Reading mutations in a minibinder against a bacterial methyltransferase domain protein

The target is a bacterial methylated-DNA-[protein]-cysteine S-methyltransferase DNA binding domain-containing protein.

Target sequence: MKQPGELYSTIYRLVRMVPPGRVATYGQIARLAGRCRARTVGYAMASVPPDRGIPWHRVVNSRGGISVRSDGRPCEAQRQMLESEGILFDPRGRIDLDAFGWNGPGPDGAPEGWPDNGVV

Starting minibinder sequence: MPVTINREAKSAASVRRQLRAAGRDPRREDVTALIYALVILLVRKGLARVFGRDGIITVIYDGREYRIDLRGSTRAMVAALRRLIEAAE

All structures and binding outcomes here are computed predictions, and none has been measured in an experiment.

Problem: Would swapping the starting design for the Y36W, I40V mutant improve predicted binding?

Solution: No, it is a large setback, and the start remains the current lead. On binder helix 2, Y36 rests against target L88, D90 and P91 and hydrogen bonds to the target F89 backbone, while I40 meets target D96, A99 and F100. The mutant cannot be placed reliably. Tryptophan may be too bulky or valine too short, but the pair does not separate these effects.

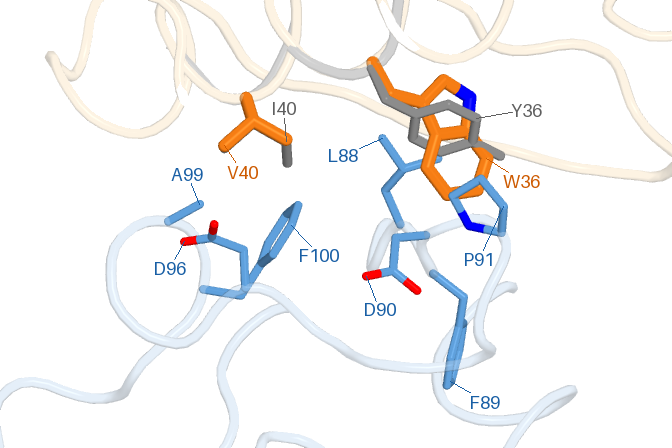
Y36W and I40V laid onto the earlier pose, with old side chains gray, new ones orange, and target residues including L88, F89, P91 and F100 blue. Here and below, any dashes link polar atoms that lie close in one sampled model; the text counts only contacts that most of the models share.

Problem: Does L34A with V43A sacrifice predicted binding strength?

Solution: Yes, strength is sacrificed. Binder L34 has no lasting target contact, whereas V43 sits against target A99 and F100. The mutant has no dependable bound model. Trimming that hydrophobic contact is a plausible cause, although L34 could matter to the binder's own fold.

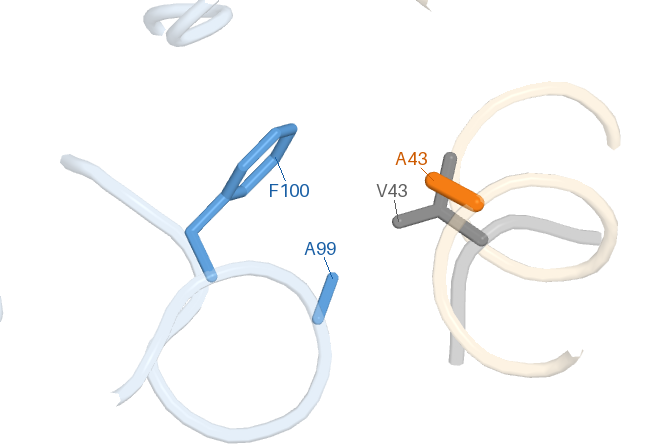
V43A beside target A99 and F100.

Problem: Is the E8R, A33D mutant predicted to improve on the current lead?

Solution: Yes, it is an improvement, and both mutations are carried forward. Neither original residue holds a contact with the target. Now binder R8, in a loop, grazes target D98, D33 on helix 2 brushes target P91, and binder Y36 gains packing against target F89. Exchanging a negative charge for a positive one near an aspartate may help, though neither mutation is tested alone.

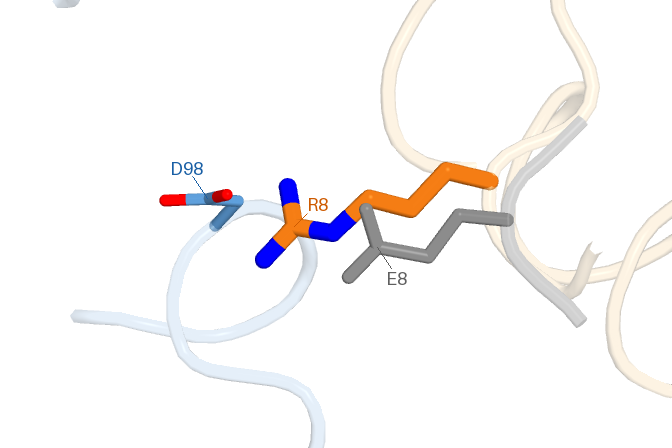
E8R near target D98.

Problem: Would replacing the current lead with its F51Q mutant improve modelled binding?

Solution: Yes, and this mutant becomes the current lead. On binder strand 1, F51 only skims target G86, and Q51 lightly touches target E83 and S84. Binder I40 also loses its contact with target A99. Glutamine may suit this polar edge better than an aromatic ring, but such faint contacts do not establish the reason.

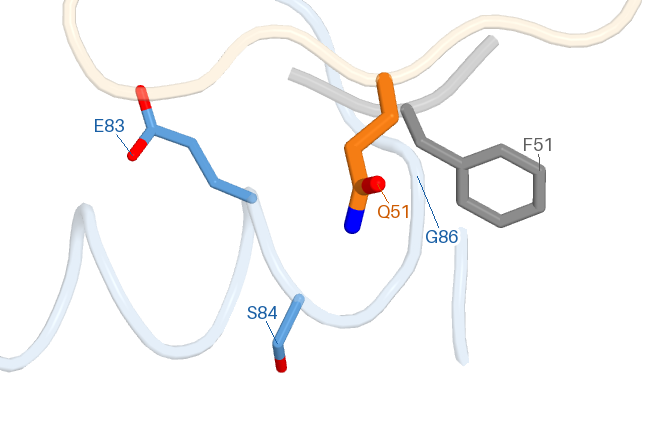
F51Q with target E83, S84 and G86.

Problem: Is R7M with Y36I expected to cost binding strength?

Solution: Yes, a great deal of it. In the current lead, binder R7 lies near the like-charged target R92, and binder Y36 covers the target loop from L88 to P91. No convincing complex emerges for the mutant. Removing a repulsion seems unlikely to hurt, so suspicion falls on isoleucine, which cannot offer the broad face of a ring.

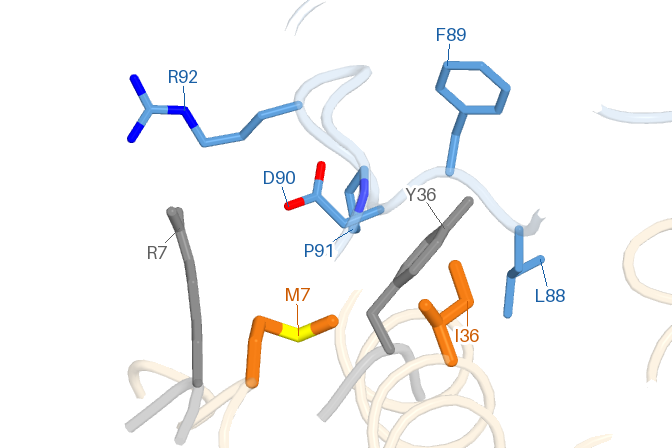
Y36I and R7M beside the target stretch from L88 to R92.

Problem: Can you tell whether the V39L, R44Y mutant is predicted to surpass the current lead?

Solution: It is a large step backward. Binder L39 touches target L88 just as valine does, but Y44 gives up the salt bridge to target D96 and packing on D98, lying against target A99 and W114. The binder shifts: its R8 and I40 gain packing on target D98 and A99 respectively, while its V43 leaves A99 and its V50 leaves target F100. The new contacts apparently cannot repay the lost ones.

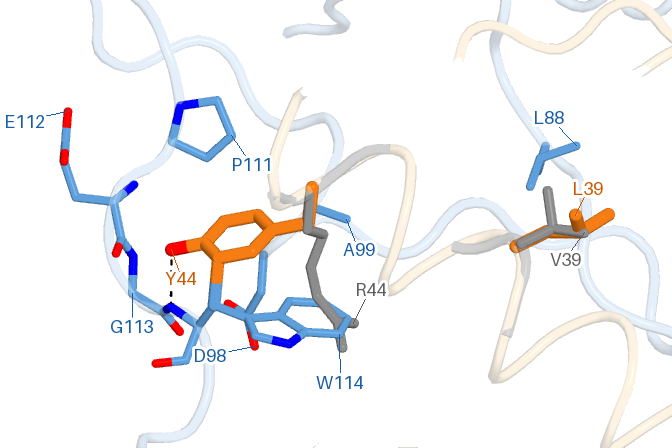
R44Y and V39L, with the old binder laid onto the new pose, near target L88, D98, A99 and W114.

Problem: Would trading the current lead for the T32I, V50Q mutant give a better predicted binder?

Solution: No, it is a severe setback. Binder T32 leans on target P91, and V50, on strand 1, nestles against target L88 and F100. The mutant finds no reliable placement. A polar amide probably fits poorly between those greasy side chains, although T32I may contribute.

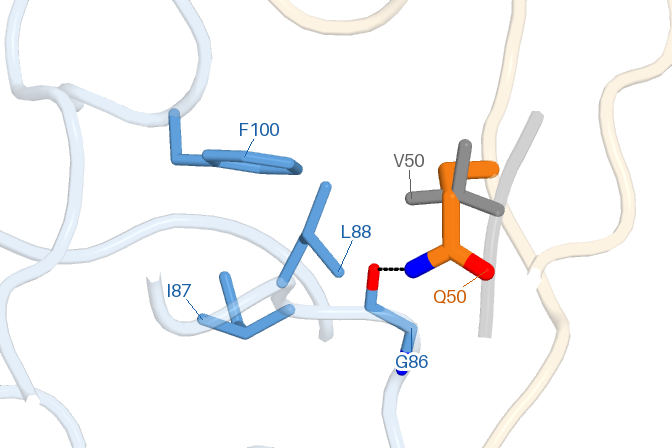
V50Q among target G86, I87, L88 and F100.

Problem: Does Y36V alone sacrifice computed binding strength?

Solution: Yes, heavily. Binder Y36 spans target L88, F89, D90 and P91 and supplies a hydrogen bond, and with valine the bound arrangement becomes uncertain. This single mutation isolates the position, suggesting that a small branched side chain cannot cover the loop.

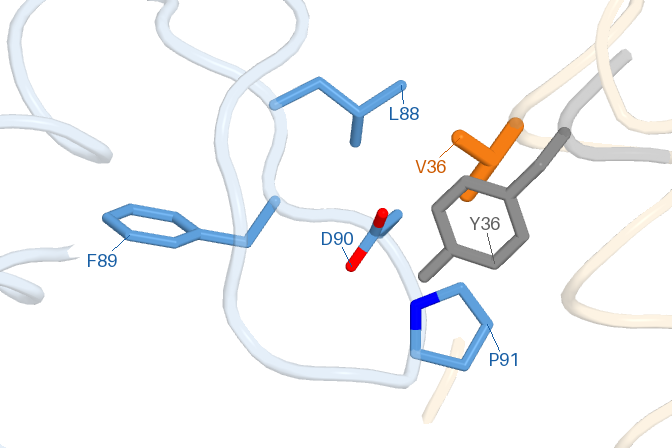
Y36V facing target L88, F89, D90 and P91.

Problem: Against this target, is the R8A, R44E mutant predicted to be an improvement on the current lead?

Solution: No, it is a long step backward. In the current lead, binder R8 forms salt bridges with target D96 and D98, and binder R44 also pairs with D96. The mutant yields no trustworthy complex. Removing both positive charges and adding a negative one likely turns attraction to this acidic patch into repulsion.

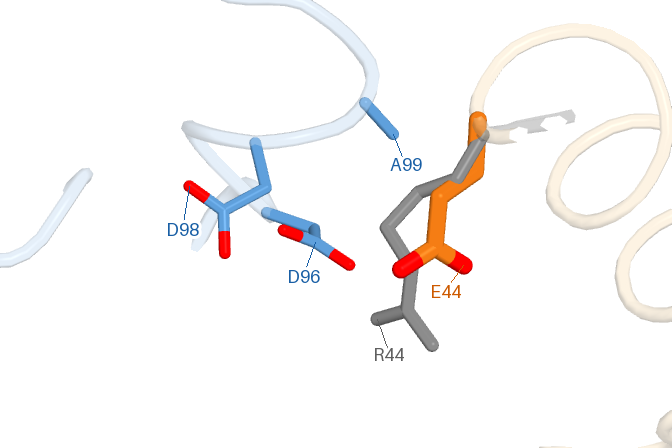
R44E next to target D96, D98 and A99.

Problem: Would adopting the V50A, G52K mutant improve predicted binding?

Solution: No, it is a setback. Binder A50 loses valine's hold on target L88 and F100 and merely grazes target G86. Binder G52 skims target E83 and L88, whereas K52 brings its charge near the positive target R79. The binder also loses the Y36 hydrogen bond, I40 packing on target F100, and I57 packing on target L88. Thinner hydrophobic packing and repulsion are both possible causes.

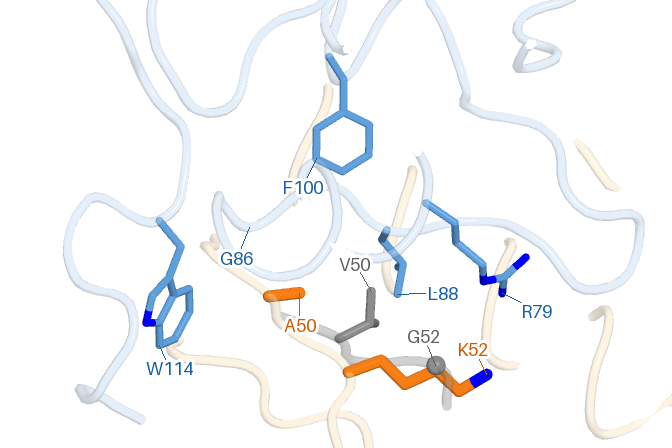
V50A and G52K with target R79, G86, L88, F100 and W114.

Problem: Does R16L with Y36F give up modelled binding strength?

Solution: No, strength is roughly preserved, and the current lead stays. Binder position 16, on helix 1, makes no stable target contact with either residue. Binder F36 still lies against target L88, D90 and P91, but loses the packing and hydrogen bond with target F89. Set beside Y36V, this suggests that the ring matters much more than the hydroxyl.

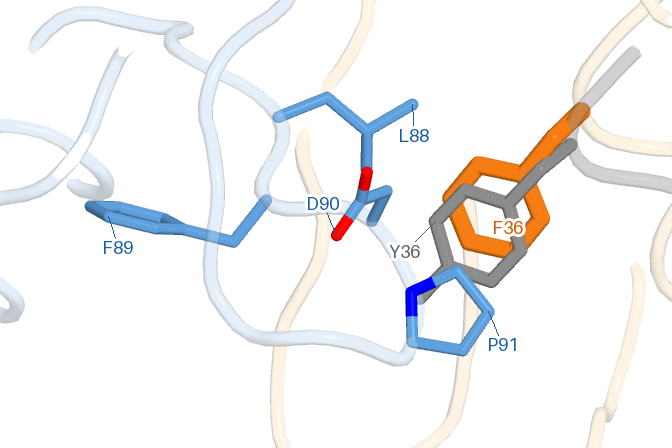
Y36F against target L88, F89, D90 and P91.

Problem: Would you expect the D33E, G52K mutant to outdo the current lead in the predictions?

Solution: Yes, it is an improvement, and both mutations are kept. Where binder D33 only brushes target P91, the longer E33 forms a salt bridge with target R92. Binder K52 now presses against target L88, though it remains near target R79. The binder's Y36 hydrogen bond and its I40 contact with target F100 disappear, so the new contacts seem to outweigh these losses. Because G52K is tolerated here, V50A looks the likelier culprit in their earlier pairing.

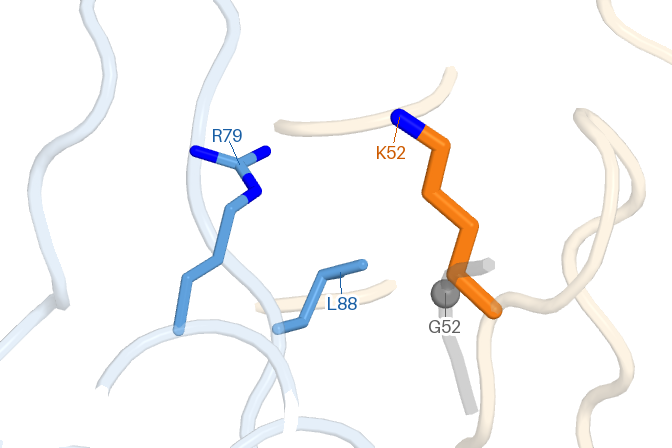
G52K with target R79 and L88.

Problem: Would exchanging the current lead for the E33D, V50M mutant improve computed binding?

Solution: No, it is a major setback. Binder D33 keeps the salt bridge with target R92, but M50 retains only target L88 and loses F100. Binder V43 and I57 also part from target A99 and L88 respectively. With the charge pair intact, the likelier explanation is that the longer methionine upsets a close hydrophobic fit.

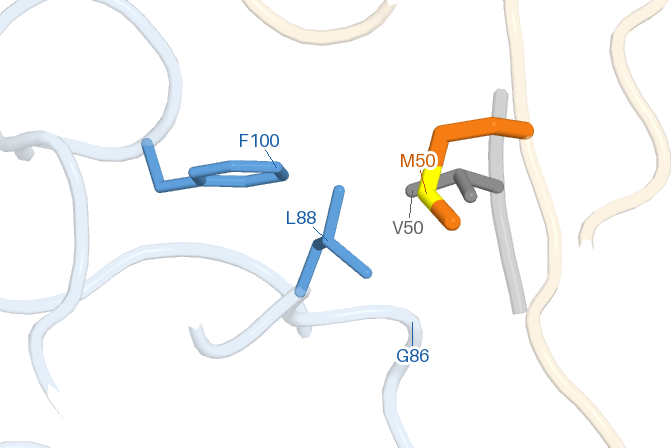
V50M near target G86, L88 and F100.

Problem: Is I5V with V43A predicted to sacrifice binding strength?

Solution: Yes, strength is lost. Binder position 5, in a loop, has no persistent target contact before or after. Binder A43 still reaches target F100 but no longer A99. Both mutants containing V43A fare worse, which points to a need for valine's extra methyl groups without proving it.

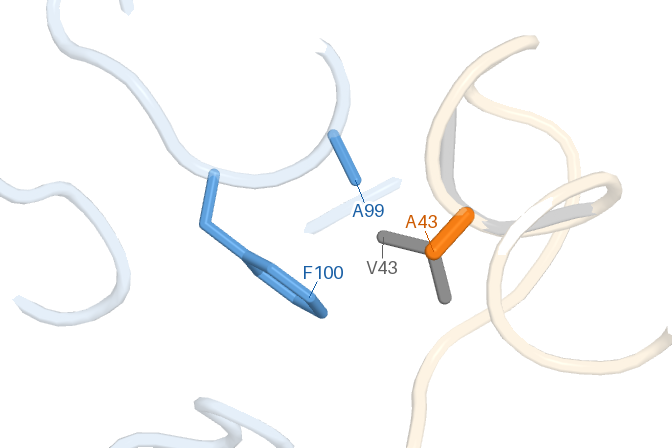
V43A beside target A99 and F100, with the old binder laid onto the new pose.

Problem: Is the V43Y mutant predicted to be an advance on the current lead?

Solution: No, it falls far behind. Binder V43 fits against target A99 and F100, and with tyrosine there the complex cannot be modelled with confidence. The large ring probably has too little room in a space that suits valine.

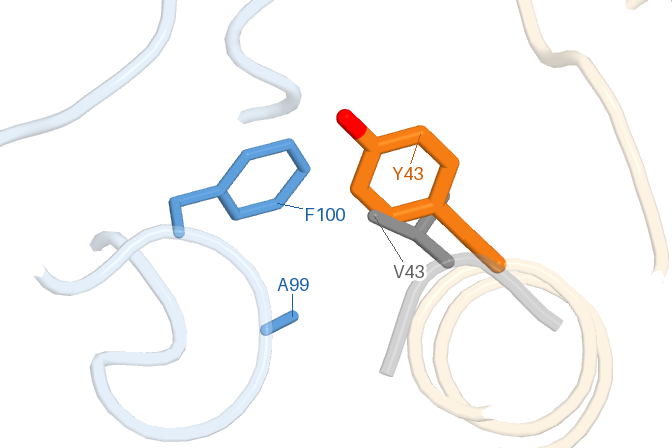
V43Y with target A99 and F100.

Problem: Would switching to the R7K, E33M mutant improve expected binding?

Solution: No, it is a setback. Binder K7 gains a salt bridge with target D90, but loses arginine's packing against target R92 while staying near its charge. Binder M33 gives up the salt bridge to R92 and makes no lasting contact in return. The new charge pair apparently fails to compensate, though the blame cannot be divided between the mutations.

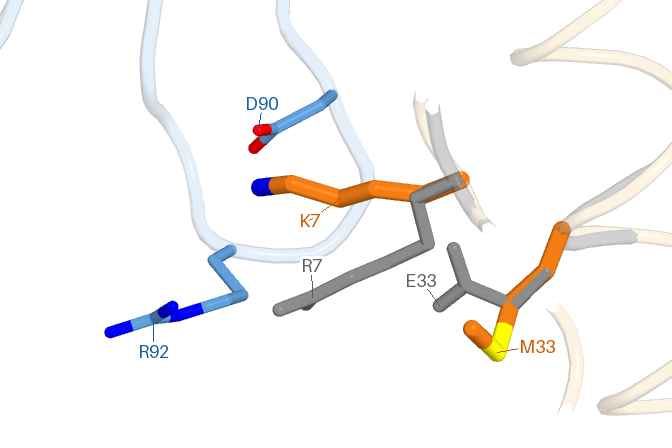
R7K and E33M near target D90 and R92, with the old binder laid onto the new pose.

The best design overall is the D33E, G52K mutant, which differs from the start by E8R, A33E, F51Q and G52K. It ranks far above the start in predicted binding, and its interface is modelled with confidence.

Final sequence: MPVTINRRAKSAASVRRQLRAAGRDPRREDVTELIYALVILLVRKGLARVQKRDGIITVIYDGREYRIDLRGSTRAMVAALRRLIEAAE

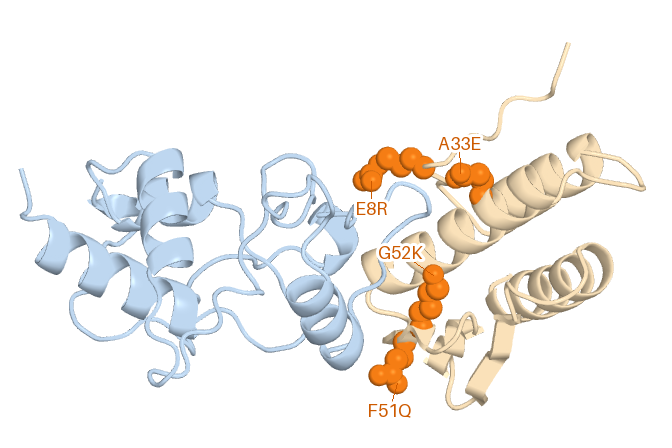
The whole final complex, with the target pale blue, the binder pale orange, and side chains that differ from the start as orange spheres.

For this target, the predictions favor a closely fitted hydrophobic center bordered by complementary charges. Binder position 36 needs a tyrosine or phenylalanine ring across the target loop from L88 to P91. Valine there fares far worse, as do paired mutants carrying isoleucine or tryptophan. Valine is favored at binder position 43, against target A99 and F100, and at position 50, against target L88 and F100. The mutants with smaller, larger or more polar residues at these sites all rank lower. Binder V39 and I57 add packing on target L88, and binder I40 rests on target D96.

Around that center, the predictions favor arginines at binder positions 8 and 44, facing target D96 and D98, and an acidic residue at position 33, facing target R92. Glutamine is preferred to phenylalanine at binder position 51, and lysine is accommodated at 52. The changes to avoid are removing the ring, resizing the valines at 43 and 50, and stripping or reversing the paired charges.